# A nanobody against a response regulator receiver domain

The target, a putative response regulator receiver domain protein from Actinoplanes missouriensis: MLVVEDDVTMAETIRDGLALQCFTVDLRHDGAAGLSAASGDAYDVIVLDIMLPRIDGREVCRQLRERNVRTPILMLSATSPEDVTGDVLALGADDFLGKPFSFPVLVARLRALSQE

The starting nanobody: QVQLQESGGGLVQAGGSLRLSCAASGTTVSEVATGWYRQAPGKEREFVATITSEGTIKYADSVKGRFTISRDNAKNTVYLQMNSLKPEDTAVYYCAVLELSEPLLLYWGQGTQVTVSS

Modelled complex:
């Protein structure tokens, strides 16, 4: 899977925690790097933070769907769900999870998405 | 509070073996995922091995076939048996535990040095 998160400490915590649950995780720390990596066929699921430098996560999601990349996308946001839910689903995201999140919920959501 | 104590590191010749131990307190190793990471100087910390609460085991490709992770629930301890050691295995080895209750509950030990001489 791919995790796109600009907070390096949080990104590494997510990667290391998911690795203990037997996921293989690649990290990118800005939207341009995330868009480039996700445009390949390499990943079964993408975790995408909304608040990213350069190209924000909503724009990354929009461009991936415009390019017909069908990889499941879980959006992360520090904002409340009602502020972002309609926008991210309209852009073609598959799920949404607010920060702070429960690690068991994150794992459950990722397992569900990667099976489809 | 979760605490992890690694032991068993040291200096060993290439081709040799070491067994690392991770003794846990404040959590039960059969109820959590426990794993090993390593960090060589100037490199990022890399995943080595994990054993999940369900007993599912995964290794990094670089150690597969040489390293074995195991768990002793009675001692609340996770082990890494390292065989056929190479100089490139030289690193500080860290034990980590994922508590499944709150965000960012990834706990780390202080690390144990493994040095493999040629």

Numbering is sequential along each chain. The target's site comprised a helical stretch from T13 to Q21, the adjoining loop and strand through T24, and a patch where F101 and S102 lead into a helix bearing F103, P104 and V107. The binder's framework lay against D16 and A19, CDR2 met C22 and T24, and CDR3 spanned both helices. All structures and binding effects here were computed; none was measured. Each variant was built on the incumbent, the best design so far, and compared with it.

## Around target L20 and the CDR3 tip

The first mutation was G35S, in CDR1, where glycine grazed target L20. With G35S, the binder's predicted hold loosened. No reliable pose emerged, perhaps because there was little room for a side chain.

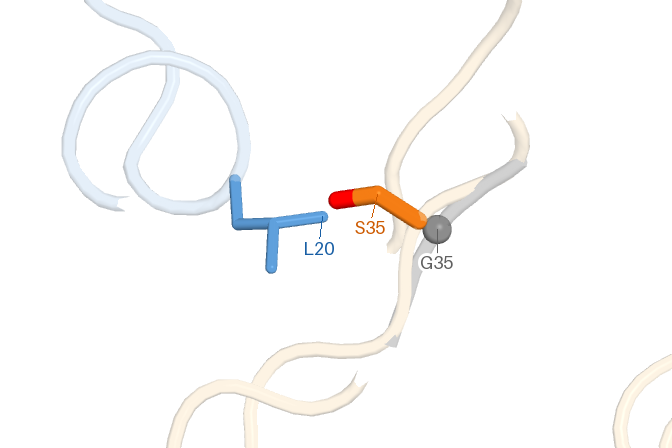
G35S near target L20, laid onto the incumbent's pose, with the old residue gray, the new orange and the target blue. Dashes in these pictures mark polar contacts in a single prediction; the description keeps to bonds found in a majority of the models.

Next came G35T, K58I, V97L and L106V. Binder G35 and V97 brushed target L20, K58 hydrogen-bonded to T24 and the C22 backbone, and L106 lay on D16. Together they seemed to leave predicted affinity lower. The complex could not be placed with confidence, and no single mutation could be blamed.

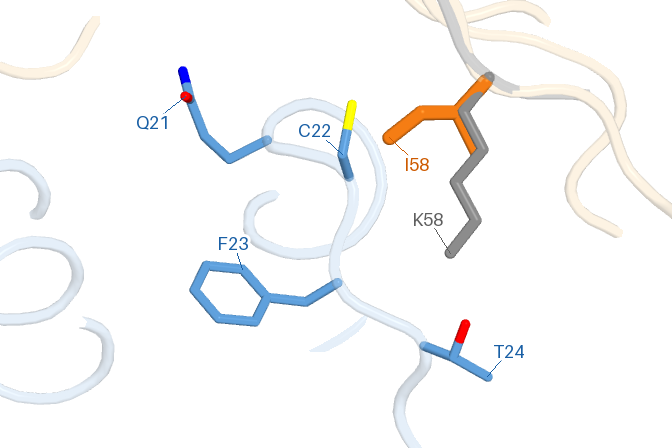
K58I overlaid on the incumbent's pose, beside target Q21, C22, F23 and T24.

T56S, L100W and S101D followed. Binder T56 skimmed target C22, while L100 rested on P104 and S101 just reached it. Carrying these, the binder was predicted to attach about as firmly, and the incumbent stayed. W100 spread across target Q21, F103, P104 and V107, S56 still skimmed C22, and D101 made no lasting contact. The broader footprint brought no net gain.

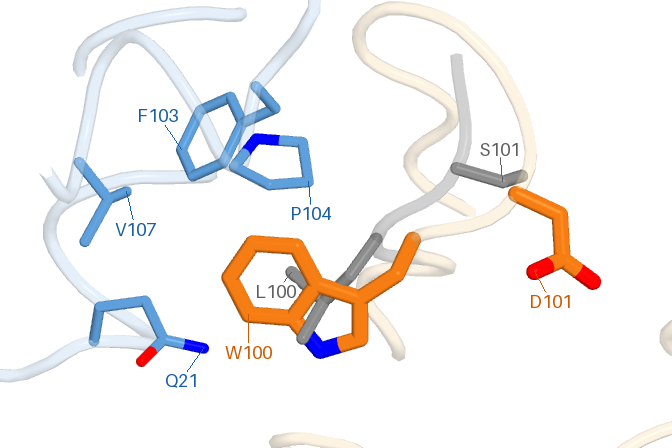
L100W and S101D, with target Q21, F103, P104 and V107.

## CDR3 and CDR2 along the T13–Q21 helix

L106I altered a CDR3 leucine that packed against target D16. It came out ahead in the prediction and became the incumbent. Isoleucine kept D16 and added G17. Glycine leaves a helix surface open, and a side chain branching close to its own backbone probably fitted that shallow spot better.

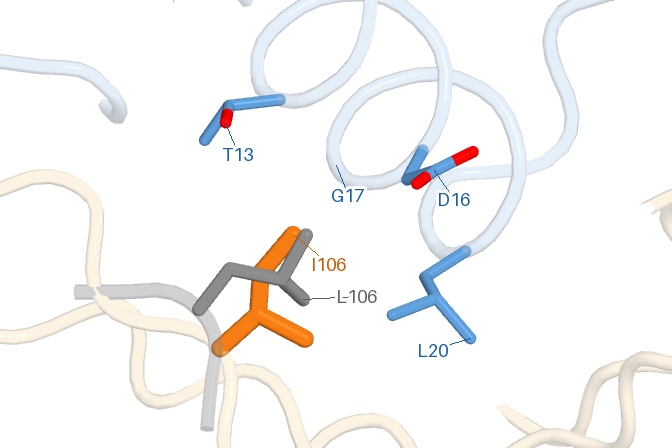
L106I against target T13, D16, G17 and L20.

I106N put an amide in place of the isoleucine covering target D16 and G17. The modelled hold loosened sharply, and no dependable pose remained. Asparagine is similar in size but needs hydrogen-bond partners, which suggests that this spot favored a nonpolar group.

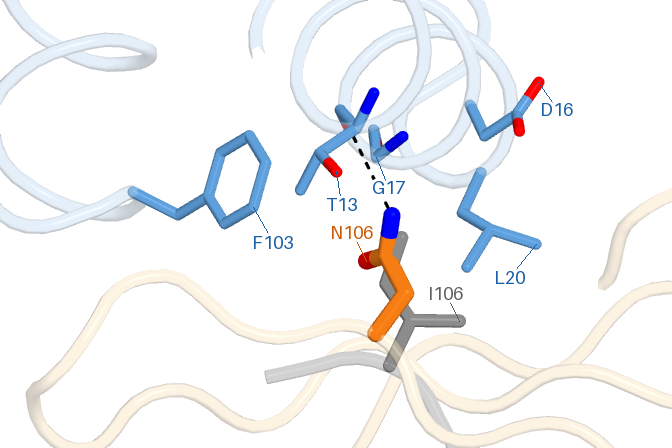
I106N, with target T13, D16, G17, L20 and F103.

T50M, K58L and E102K came together. Binder T50 packed on target L20 and hydrogen-bonded to its backbone, K58 leaned on C22, and E102 glanced off S102, F103 and P104. Predicted affinity appeared far lower, with no settled pose. Losing the threonine hydroxyl was one plausible cause, though it was not isolated.

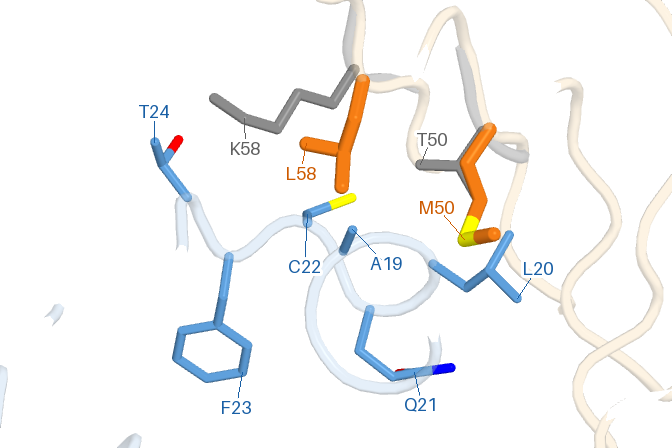
K58L and T50M overlaid on the incumbent's pose, near target A19 through T24.

Another variant combined A33S, S101R and I106L. Binder A33 sat against target L20, S101 had no stable partner, and I106 covered D16 and G17. This binder was expected to attach less firmly. S33 gained hydrogen bonds to Q21 and the L20 backbone, R101 found nothing steady, and L106 lost G17. Undoing the earlier gain at 106 could account for the decline.

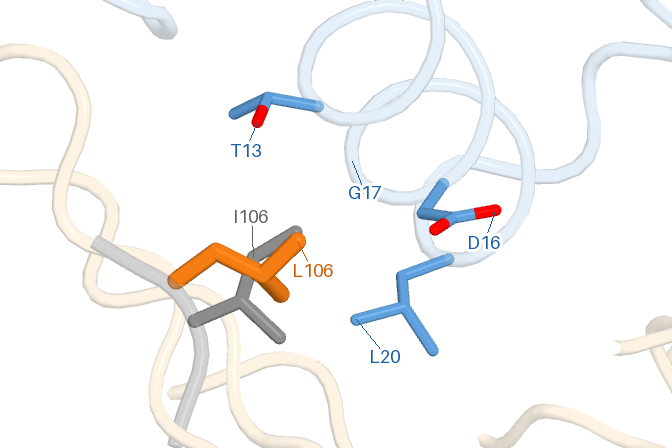
I106L beside target T13, D16, G17 and L20.

I106F placed an aromatic ring where isoleucine met target D16 and G17. It fell far behind the incumbent in the prediction and gave no trustworthy pose. Hydrophobicity alone seemed insufficient, and the ring was probably too bulky.

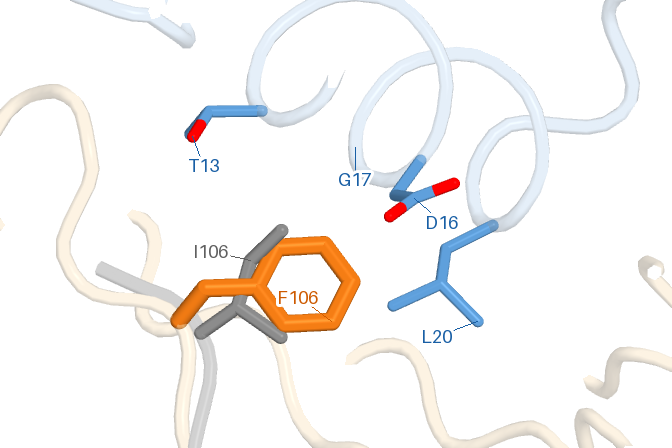
I106F beside target T13, D16, G17 and L20.

## CDR3 between the two helices

T52I, L98E and L104F were then combined. Binder T52 lightly touched target L20, Q21 and C22; L98 contacted G17, L20, Q21 and F103; and L104 lay on T13, I14 and F103. The computed hold was essentially unchanged, so none was kept. I52 settled on Q21, E98 hydrogen-bonded to Q21 while keeping leucine's other contacts, and F104 lost I14. Binder T50 also reached C22. Gains and losses may have cancelled.

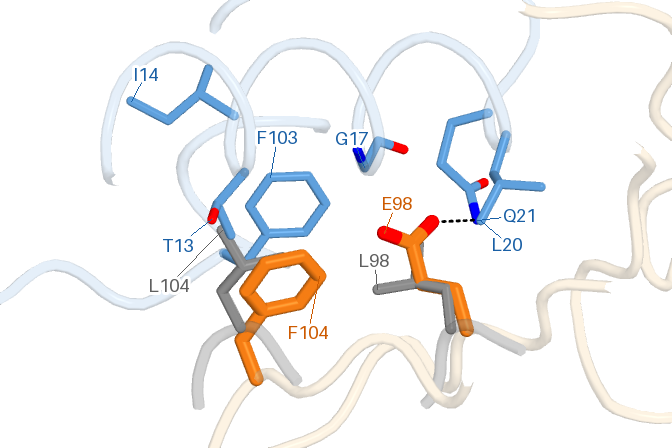
L98E and L104F among target T13, I14, G17, L20, Q21 and F103.

L98T, S101V, P103D and L104I all fell in CDR3. Binder L98 and L104 had the contacts just described, whereas S101 and P103 had no steady ones. The set appeared to raise predicted affinity, and all four were carried forward. I104 added target F101 to T13, I14 and F103, while T98 kept only L20 and F103. V101 and D103 merely brushed the target. Elsewhere, binder T50, T52 and L100 gained C22, Q21 and V107 respectively. The loop may have seated better against the hydrophobic patch, but the credit belonged to the group.

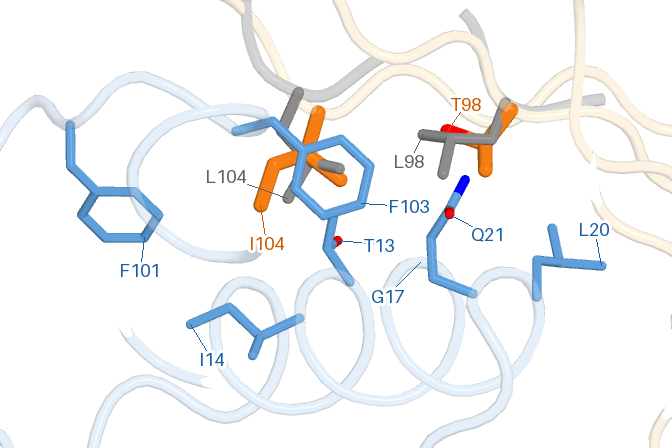
L104I and L98T among target T13, I14, G17, L20, Q21, F101 and F103.

Next were G35P, T98F, E99D and E102Y. Binder G35 grazed target L20, T98 packed on L20 and F103, E99 skimmed F103, and E102 shared a backbone-to-backbone hydrogen bond with F103. The variant was predicted to attach far less firmly and had no reliable pose. Proline could have distorted the backbone, or either ring could have crowded the interface.

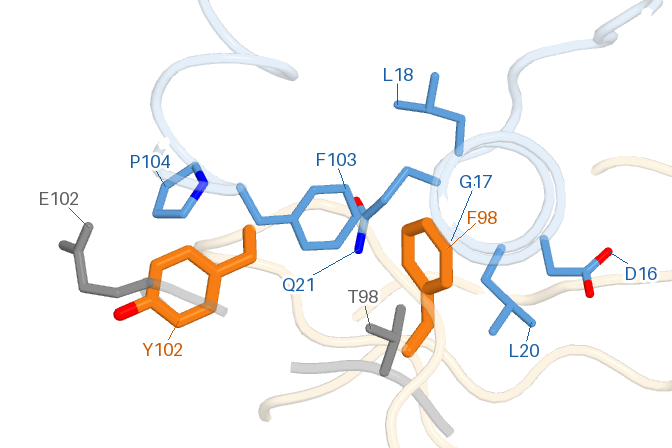
T98F and E102Y overlaid on the incumbent's pose, with target residues including L20, Q21, F103 and P104.

E102D shortened by one methylene the residue whose backbone bonded to target F103. It came out behind in the prediction. D102 held no steady contact, binder I104 lost T13 and I14, and L105 moved onto T13 and F103. Binder T50 also left C22, and E44 came near the like-charged target E12. Although the lost bond involved only backbone atoms, the side chain apparently helped set the loop's shape.

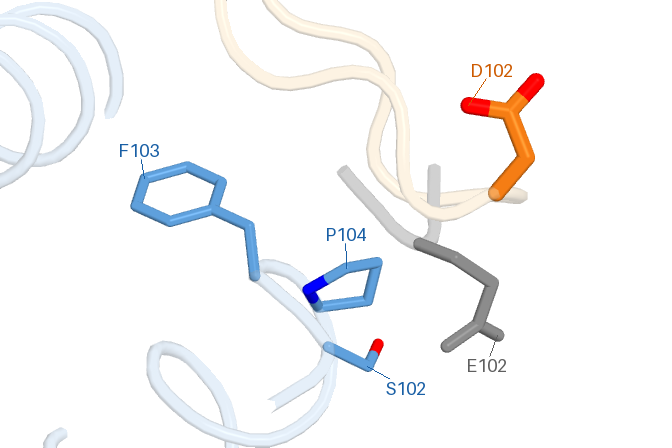
E102D near target S102, F103 and P104.

L100A trimmed a leucine that now covered target Q21, F103, P104 and V107. The predicted hold loosened. Alanine only grazed P104, and binder E102 lost its backbone bond to F103. A large hydrophobic side chain probably both covered this patch and braced the loop, consistent with the earlier tolerance of tryptophan.

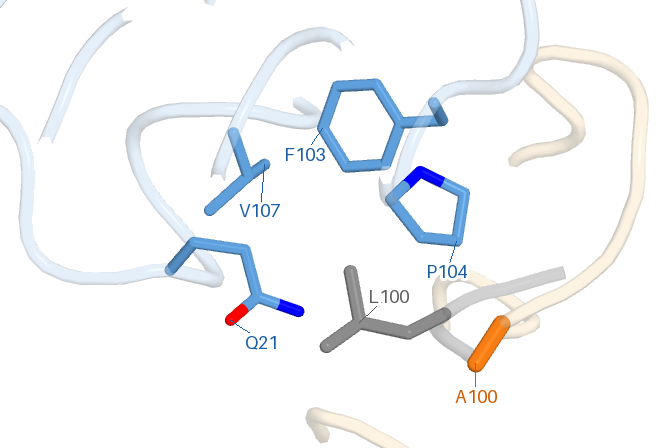
L100A opposite target Q21, F103, P104 and V107.

## The surface facing target L20 and C22

A33L enlarged the CDR1 alanine that packed on target L20. Predicted affinity appeared much lower, and no confident placement survived. With a methyl group already reaching L20, three more carbons probably had nowhere to go.

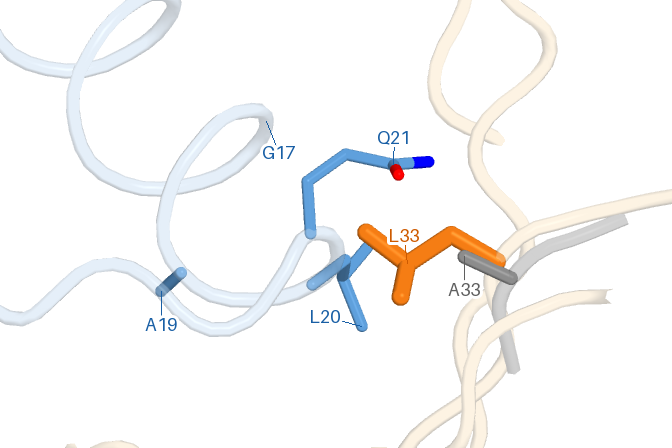
A33L overlaid on the incumbent's pose, near target G17, A19, L20 and Q21.

G35E, T50N and V101P followed. Binder G35 bordered target L20, T50 bonded to the L20 backbone and packed on L20 and C22, and V101 brushed F103 and P104. Attachment was expected to be far weaker, and the pose was unresolved. A charge buried beside L20 would be costly, though either companion mutation could have contributed.

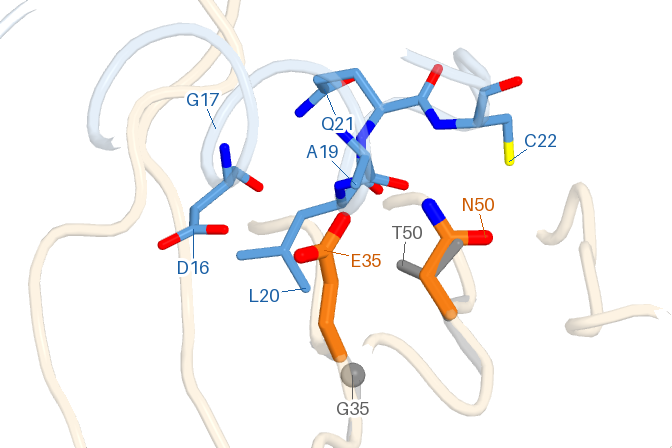
T50N and G35E overlaid on the incumbent's pose, with target residues including D16, L20 and C22.

I57L, A96L, I104V and I106D came next. Binder I57 and A96 lightly touched target C22 and L20 respectively, I104 contacted T13, I14, F101 and F103, and I106 covered D16 and G17. The variant finished far behind in the prediction, without a credible pose. Aspartate beside target D16 invites repulsion and echoed the I106N result, but it was only one of four suspects.

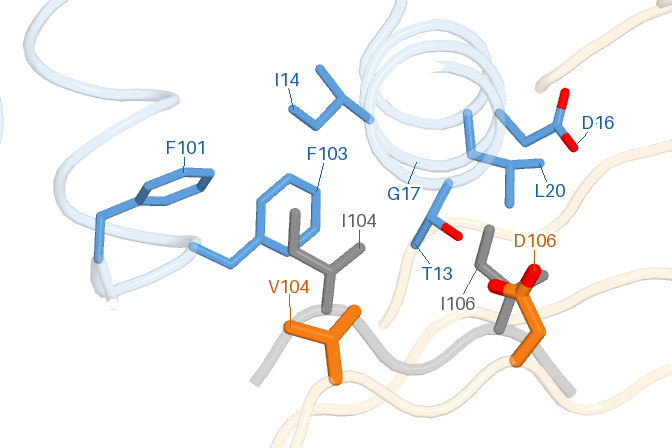
I104V and I106D overlaid on the incumbent's pose, with target residues including T13, I14, D16 and F103.

G35S returned alongside T56L and L100I. Binder G35 skimmed target L20, T56 rested on C22, and L100 spanned Q21, F103, P104 and V107. The modelled hold loosened greatly, again with no dependable pose. G35S had been unfavorable alone, so this said little about the other two.

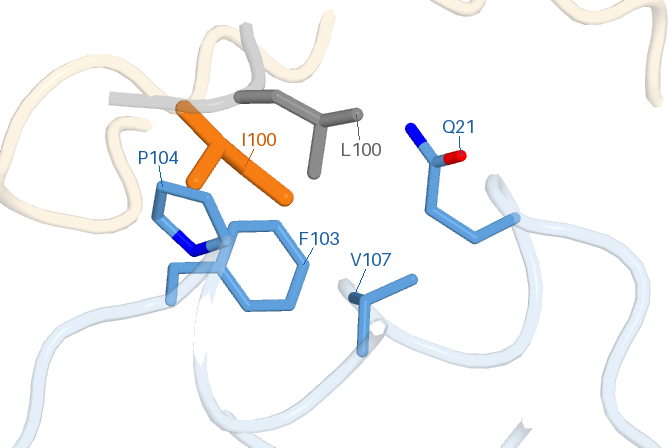
L100I overlaid on the incumbent's pose, opposite target Q21, F103, P104 and V107.

V32S, T52N and K58L were tried together. Binder V32 had no steady contact, T52 packed on target Q21, and K58 lay on C22 while hydrogen-bonding to T24. Predicted affinity appeared higher, and this became the incumbent. N52 shifted to C22, L58 kept C22 without the T24 bond, and S32 still had no lasting partner. Binder A96 gained L20, while T98 lost F103. Closer packing around C22 may have helped, but no mutation was isolated. The result also suggested that T50M or E102K, rather than K58L, had caused the earlier drop.

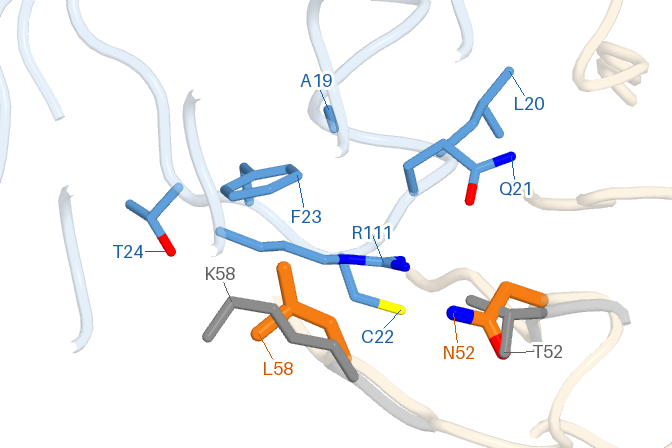
K58L and T52N, with target A19 through T24 and R111.

T50F replaced the threonine that bonded to the target's L20 backbone and packed on L20 and C22. The binder was predicted to attach much less firmly, and no reliable pose was found. Phenylalanine removes the hydroxyl and adds bulk. Together with the methionine and asparagine variants, this suggested a need for a compact hydrogen-bond donor.

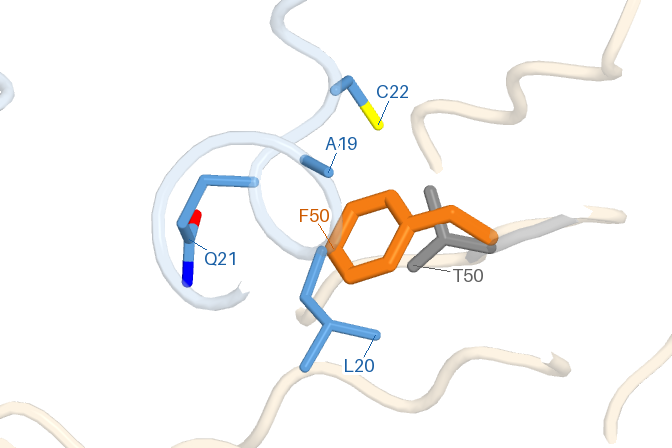
T50F overlaid on the incumbent's pose, near target A19, L20, Q21 and C22.

## The interface as a whole

The best design carried V32S, T52N, K58L, L98T, S101V, P103D, L104I and L106I. It was predicted to bind far better than the start, with moderate confidence in the modelled interface.

Its sequence: QVQLQESGGGLVQAGGSLRLSCAASGTTVSESATGWYRQAPGKEREFVATINSEGTILYADSVKGRFTISRDNAKNTVYLQMNSLKPEDTAVYYCAVTELVEDILIYWGQGTQVTVSS

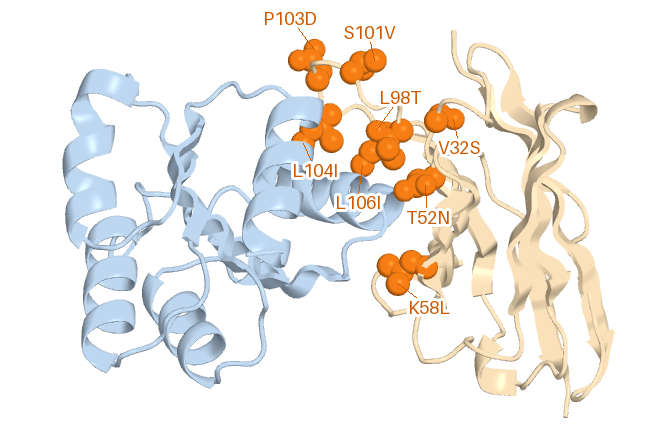
The final complex, with the target pale blue, the binder pale orange and the side chains that differ from the start as orange spheres.

The predictions favor a close-fitting pocket around target L20, made by binder A33, Y37, T50, A96 and T98. Y37 and T50 also hydrogen-bond to the target's backbone, at D16 and L20. Framework F47 and W108 cover target A19 and D16, while binder N52, T56 and L58 gather around C22.

In CDR3, they favor isoleucine at 106 over target D16 and G17, a large hydrophobic residue at 100 over F103, P104 and V107, and glutamate at 102, which bonds to target S102 and the F103 backbone. Isoleucine at 104 fits against T13, I14, F101 and F103, though it was never tested alone.

They argue against bulk at binder positions 33 and 50, polar or aromatic residues at 106, and shortening 100 or 102. Every variant that replaced G35 was also predicted to bind less well, so that position is best left without a side chain.